User: The target is a GIY-YIG domain-containing protein from Roseobacteraceae.

Target sequence: MNWLQAITWSRAHTIYELTAERGARGVIPQERGFYAFCSGAGKPSPNRCLYVGIAVGKRGLHGRLGSYLRTSVTEKKAAAMKHRGKRLLSFARIKGLQGTGSATSNTMANDKFIHVSWALVPLEFKGAAAADSREYAFMLERALIDYYRPLYNTADWEADLALELDEDFIPEDVG

Starting binder: MTVEELSKLSPSELFKLYRETKDELEAARREHGPDGPKDRELRALTDAIHEAFFDAMDRIRARQ

Predicted complex (target, then binder):
Amino acid sequence: MNWLQAITWSRAHTIYELTAERGARGVIPQERGFYAFCSGAGKPSPNRCLYVGIAVGKRGLHGRLGSYLRTSVTEKKAAAMKHRGKRLLSFARIKGLQGTGSATSNTMANDKFIHVSWALVPLEFKGAAAADSREYAFMLERALIDYYRPLYNTADWEADLALELDEDFIPEDVG
Amino acid sequence: MTVEELSKLSPSELFKLYRETKDELEAARREHGPDGPKDRELRALTDAIHEAFFDAMDRIRARQ
């Protein structure tokens, strides 16, 4: 069994359940890991995947997913996003999934349909060199994209990941 | 390099080769653009190294 088949995904959580109450995001681990946004319930699979990513910074899965799980999403804010994957996912939350038979501006309904799952980084990749290398993040995310074929990790996915890695490595200011 | 030659390298060697090959690809793209004379070959090499790296990691995993 290859490492992709061995990933232990969390149960699927709706965006709604993670944003409806204060503290609901507390179930998201602080550790580094993978995450996948999917249409409908169930574990991530190639035919249902909207967006996959990797959280390698010091804020982990909790911090990375927080940037995706805004409680208020508007067309103006979505259109201004440089991160193409977040932009596409935000529009899916606002307008629904294209071709699903419902063109709705009901974000609550869309947030109850779009799910996210996460997983911790496999043990063989937790070594200091693997954990610290930007290139390991690119290699791992490419492998996830190749396997899951997500809709919103576009041809420019490397640029999106670079934006996230730059945010993860924001130097601590001393004044 | 062939798939067989790459399959003999360790994960560390494959990672180093991947970084060097990606650096060469980016340098070629800066000089000649994305469809320059070496782009196809360097892309194919990065693809092969990427596959070989995870194959090597899977072999290590299988021995544990």
């Amino acid at each position: 069994m290859n490492w992709l088949q061995a990933i232990t995904w969390s149960r699927a959580h709706t965006i709604y359940e993670l944003t409806a109450e204060r503290g609901a995001r507390g179930v998201i681990p602080q550790e580094r890991g993978f995450y996948a946004f999917c249409s409908g319930a169930g574990k991530p699979s190639p035919n249902r995947c909207l967006y996959v990513g990797i959280a390698v910074g010091k804020r982990g899965l909790h911090g990375r997913l927080g940037s995706y799980l805004r409680t208020s999403v508007t067309e103006k804010k979505a259109a201004a996003m440089k991160h193409r994957g977040k932009r596409l996912l935000s529009f899916a939350r606002i307008k629904g999934l294209q071709g699903t038979g419902s063109a709705t501006s009901n974000t609550m309904a869309n947030d109850k349909f779009i799910h996210v799952s996460w997983a911790l980084v496999p043990l063989e990749f937790k070594g200091a060199a693997a954990a610290d290398s930007r290139e390991y993040a690119f290699m791992l995310e490419r492998a996830l994209i190749d396997y899951y074929r997500p809709l919103y990790n576009t041809a420019d996915w490397e640029a999106d990941l670079a934006l996230e890695l730059d945010e993860d490595f924001i130097p601590e200011d001393v004044g | 390099m062939t798939v067989e030659e790459l399959s003999k390298l360790s994960p560390s060697e494959l990672f180093k080769l991947y970084r060097e090959t990606k650096d060469e690809l980016e340098a070629a793209r800066r000089e000649h653009g994305p469809d320059g004379p070496k782009d196809r070959e360097l892309r194919a090499l990065t693809d092969a190294i990427h596959e070989a790296f995870f194959d090597a990691m899977d072999r290590i995993r299988a021995r544990q």

All structures and binding outcomes here are computer predictions, not measurements.

What does F54Y do? Binder Phe54, on helix 3, rests against target Trp3, Phe125, Met139, Leu140 and Ala143.

Advisor: Computed binding goes down, so the starting binder remains the working design. The candidate cannot be placed reliably on the target; perhaps the added hydroxyl suits this greasy patch poorly.

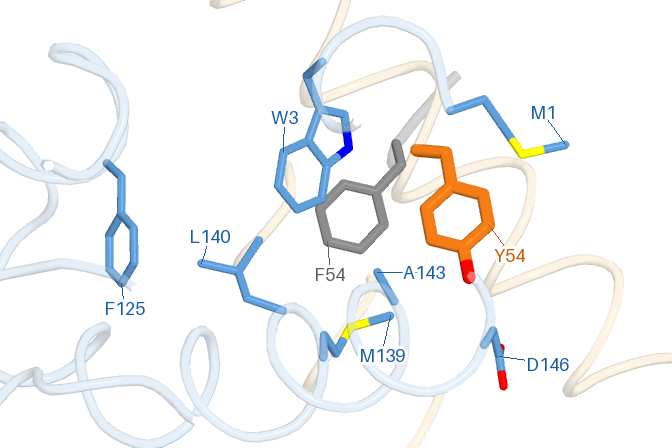
F54Y, old side chain gray and new orange, with target residues including Trp3, Phe125 and Met139 in blue. Throughout, dashed lines are the polar contacts of just the one model drawn; the discussion ignores those that don't recur across predictions.

User: And D47P? Binder Asp47 forms a salt bridge with target Arg142.

Advisor: It is a predicted loss and is dropped. No dependable binding position emerges, but proline removes the charge and probably disturbs helix 3.

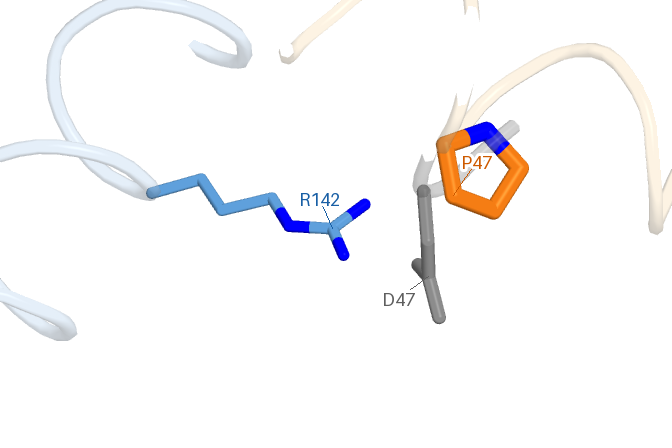
D47P beside target Arg142.

User: What about H50Y? Binder His50 touches target Met139, Arg142 and Ala143, hydrogen bonding to the Met139 backbone.

Advisor: A large predicted gain makes this the working design. Tyr50 lies against target Arg142 and Ala143 and hydrogen bonds to Asp146 and the Ala143 backbone. Reaching these new polar partners may explain the gain.

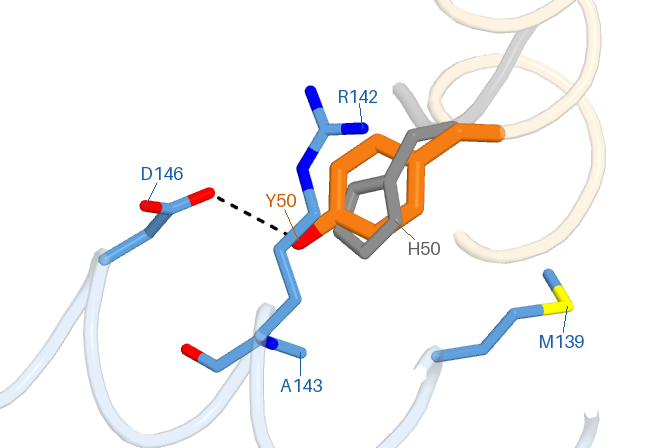
H50Y with target Met139, Arg142, Ala143 and Asp146.

User: How do F15V, F54V and I60V fare together? Binder Phe15, on helix 2, contacts target Glu135, Tyr136 and Met139; Phe54 covers the greasy patch; Ile60 has no consistent partner.

Advisor: The calculation favors them, and all are kept. The binder shifts: Val15 meets target Asp132, Glu135 and Tyr136, Val54 grazes Trp3, and Val60 reaches Glu124. Binder Arg19 gains a salt bridge to target Asp132, while Arg61 loses its bridge to Glu124. Smaller side chains may let the helices settle differently, though no single mutation can be credited.

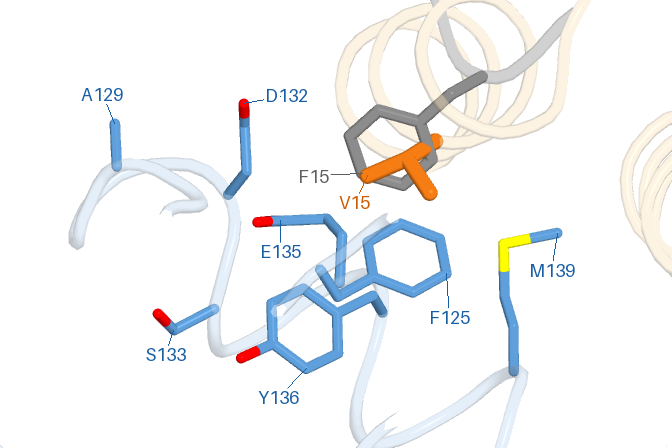
F15V near target Asp132, Glu135, Tyr136 and Met139.

User: What about P11Q, V54L and D58L? Binder Pro11 has no regular contact, Val54 grazes target Trp3, and Asp58 touches Asn2 and hydrogen bonds to the Trp3 backbone.

Advisor: Computed binding drops sharply, so the working design stays. All three new side chains make only faint contacts. Losing the Asp58 hydrogen bond may matter, but its effect is not isolated.

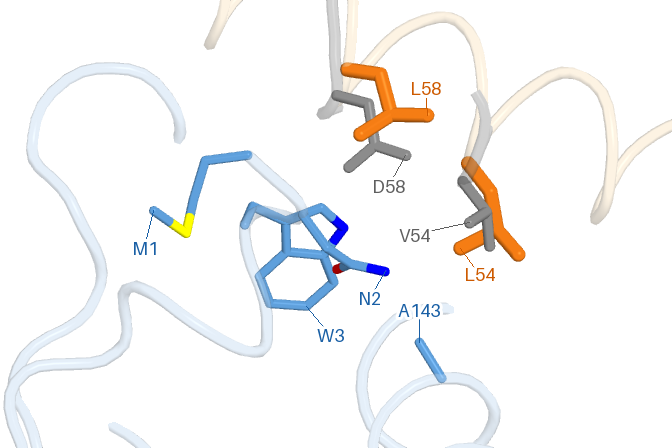
D58L and V54L with target Met1, Asn2, Trp3 and Ala143.

User: And P11G, I49V and Q64L? Binder Pro11 lacks a partner, Ile49 brushes target Met139, and terminal Gln64 hydrogen bonds to target Glu124.

Advisor: This candidate is strongly disfavored by the calculation and set aside. Leu64 touches target Glu124 without the hydrogen bond, while contacts at the other two positions are unchanged. The missing bond could contribute, as could helices weakened by glycine and valine.

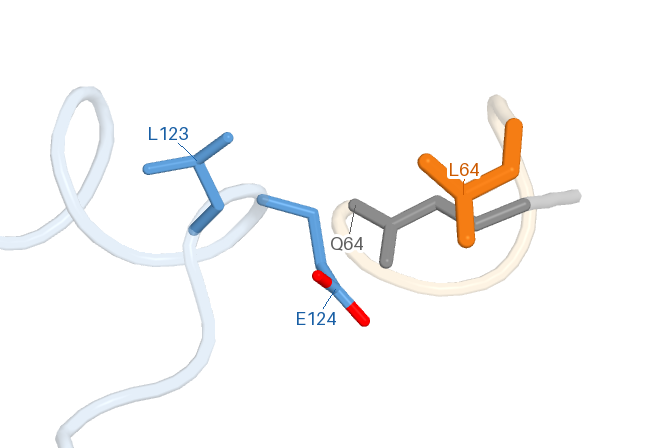
Q64L beside target Leu123 and Glu124.

User: What does Y50Q do? Binder Tyr50 hydrogen bonds to target Asp146 and the Ala143 backbone.

Advisor: It is predicted to boost binding and joins the working design. Gln50 touches target Arg142 and hydrogen bonds to the Met139 backbone. A flexible amide may suit the shifted binder, but histidine makes similar contacts in the starting design, so contacts alone don't explain the gain.

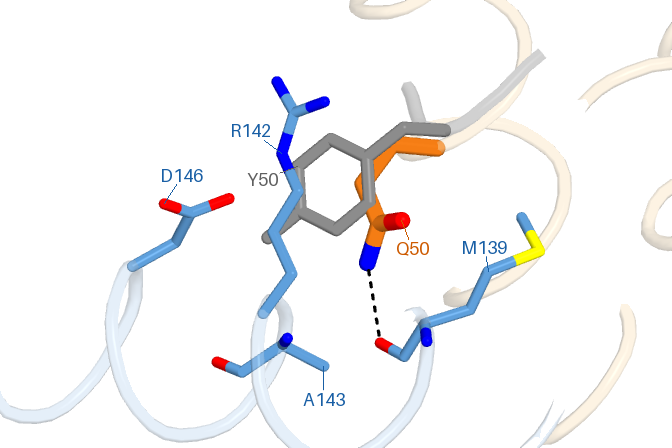
Y50Q among target Met139, Arg142, Ala143 and Asp146.

User: And F53W? Binder Phe53 nestles against target Tyr136, Met139 and Leu140.

Advisor: Computed binding is essentially level, and Phe53 stays. Tryptophan keeps the same partners, though the binder's contacts with target Asp132 disappear. The larger ring seems to fit without offering a net benefit.

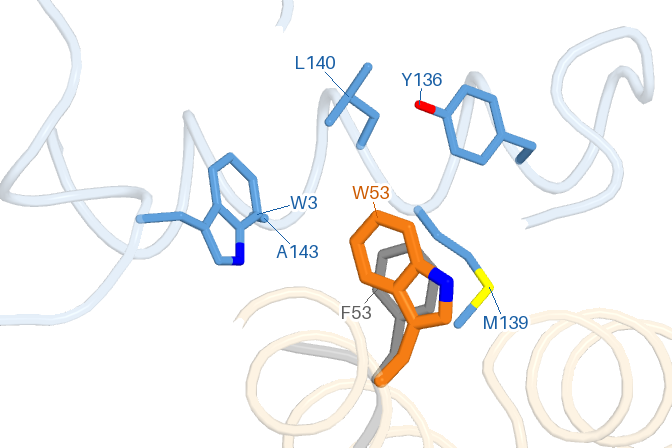
F53W with target Tyr136, Met139 and Leu140.

User: What about R19N? Binder Arg19 forms a salt bridge with target Asp132 and lies against Glu135.

Advisor: The calculation disfavors it, so it is not kept. Asn19 only skims target Glu135, and the bridge is gone. This acidic patch probably prefers a long, positive side chain.

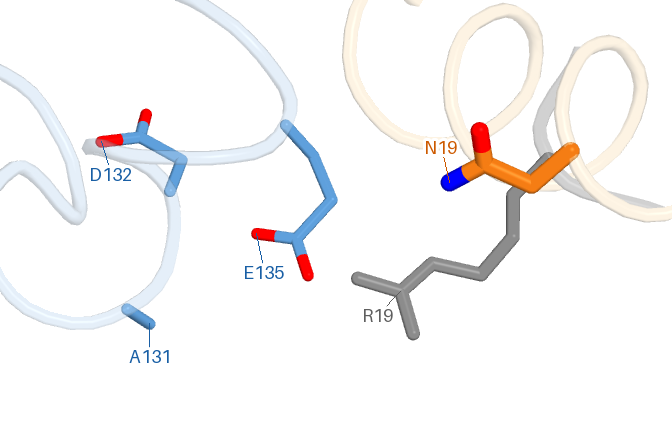
R19N near target Asp132 and Glu135.

User: How about Q50W, R61W and Q64N? Binder Gln50 bonds to the target's Met139 backbone, Arg61 bonds to its Met1 backbone and touches Trp3, and Gln64 brushes its Glu124.

Advisor: Together they give a predicted loss and are discarded. Trp50 contacts target Met139, Arg142 and Ala143, Trp61 spreads over Trp3, Ala6, Ile7, Phe34 and Pro122, and Asn64 grazes Pro122. However, salt bridges from binder Lys22 to target Glu158 and binder Asp47 to target Arg142 vanish, which may outweigh the added packing.

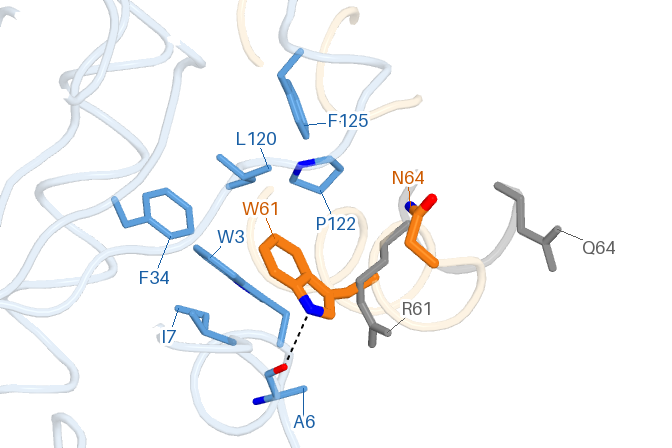
R61W and Q64N with target Trp3, Ala6, Phe34 and Pro122.

User: What happens with D47K? Binder Asp47 pairs with target Arg142 in the working design.

Advisor: Computed binding falls, so aspartate remains. Lys47 hardly reaches target Arg142, and like charges probably turn an attraction into repulsion.

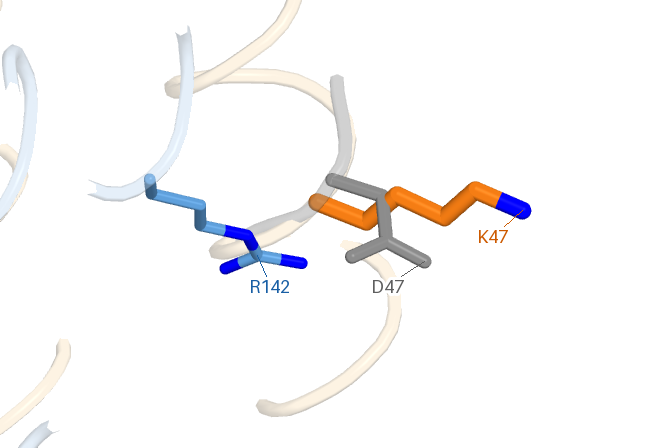
D47K beside target Arg142.

User: And R61A? Binder Arg61 engages the target's Met1 backbone and Trp3.

Advisor: It is predicted to diminish binding and is left out. Ala61 still touches target Trp3, but the Met1 hydrogen bond goes, as does binder Arg19's bridge to target Asp132. Arginine's reach may help hold the binder in position.

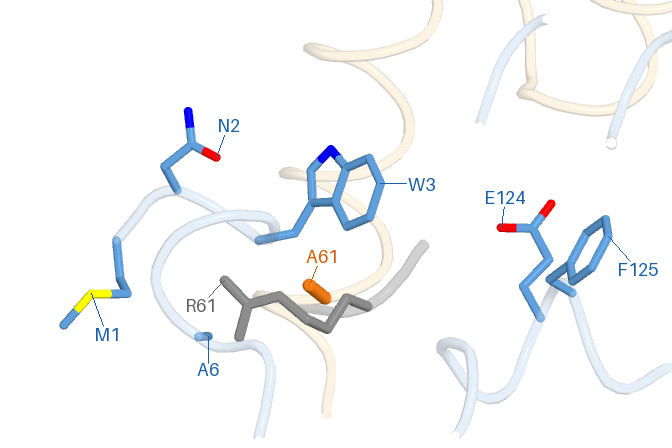
R61A near target Met1, Asn2 and Trp3.

User: What about L14R? Binder Leu14, on helix 2, has only marginal contact with target Met139.

Advisor: The predicted loss is large, and the working design stands. The candidate's placement is too uncertain to assign contacts. Leucine may support the binder's own core, where a charge would be disruptive.

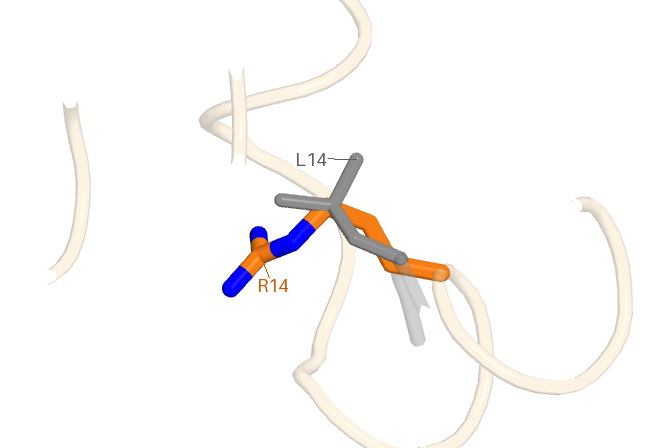
L14R overlaid on the working design's pose, with no target residue near enough to draw.

User: And F53M? Binder Phe53 sits against target Tyr136, Met139 and Leu140.

Advisor: Computed binding goes down, so phenylalanine is retained. Met53 keeps target Tyr136 and Met139 but misses Leu140, suggesting that a broad ring fills this site better.

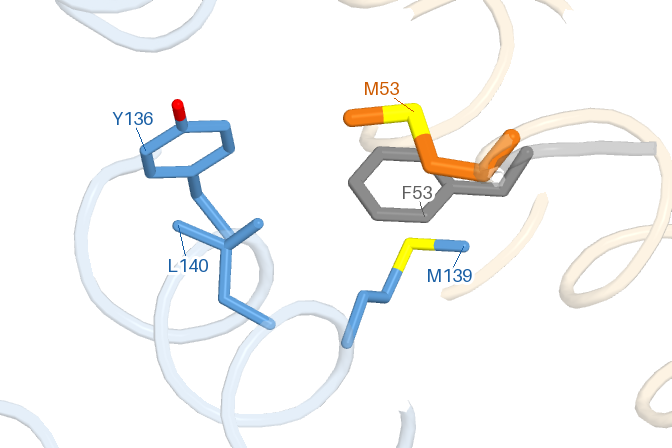
F53M with target Tyr136, Met139 and Leu140.

User: How do L14M, R19K and T46L fare? Binder Leu14 brushes target Met139, Arg19 engages Asp132 and Glu135, and Thr46 grazes Arg142.

Advisor: Computed binding goes up, and all three enter the working design. Met14 and Leu46 remain peripheral, while Lys19 touches target Glu135 without bridging to Asp132. Binder Val15 gains contact with target Ala129, and binder Lys22 with target Glu135. Subtle repacking may be responsible, but the individual contributions are unresolved.

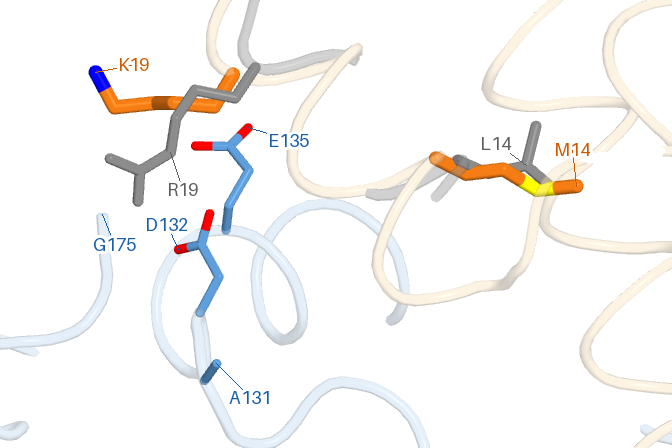
R19K and L14M with target Ala131, Asp132 and Glu135.

User: What about Y18I, F53Y and V54N? Binder Tyr18 touches target Glu135 and Met139 and hydrogen bonds to Arg142. Binder Phe53 contacts target Tyr136, Met139 and Leu140, and Val54 has a backbone hydrogen bond with target Trp3.

Advisor: The calculation heavily disfavors this candidate, and it is dropped. Ile18 meets target Phe138 and Met139 without bonding to Arg142, Tyr53 loses Leu140, and Asn54 only skims Trp3 and Ala143. Lost hydrogen bonds and added polarity at the greasy patch could both contribute.

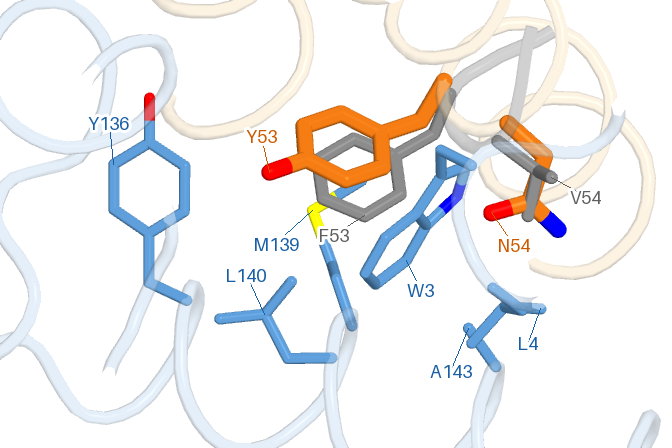
F53Y and V54N near target Trp3, Tyr136, Leu140 and Ala143.

User: Which design is best overall, and what does this target want?

Advisor: The best carries L14M, F15V, R19K, T46L, H50Q, F54V and I60V, with a confidently modelled interface and a large predicted gain over the start.

Final binder: MTVEELSKLSPSEMVKLYKETKDELEAARREHGPDGPKDRELRALLDAIQEAFVDAMDRVRARQ

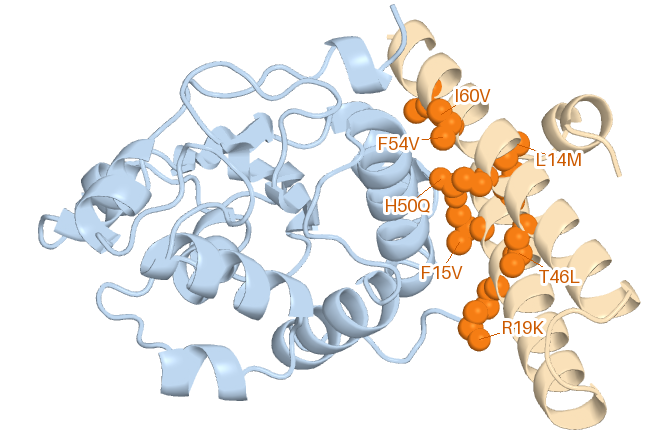
The final complex, target pale blue and binder pale orange, with mutated side chains as orange spheres.

The predictions favor a hydrophobic center: an aromatic ring at binder position 53 against target Tyr136, Met139 and Leu140, and binder Met57 against target Trp3, Phe125 and Tyr136. Compact valines at binder positions 15, 54 and 60 are favored as a group.

Around that center, they favor matched polar partners. Long, positive side chains at binder positions 19 and 22 face target Glu135, with Lys22 also reaching Glu158. Binder Asp47 and Tyr18 hold target Arg142, while binder Gln50, Asp58 and Arg61 hydrogen bond to the target backbone at Met139, Trp3 and Met1, respectively.

In the binder, the predictions argue against proline or lysine at 47, arginine at 14, short replacements at 19 or 61, methionine at 53 and polar groups at 54. Extra bulk also looks unhelpful when it comes at the expense of salt bridges.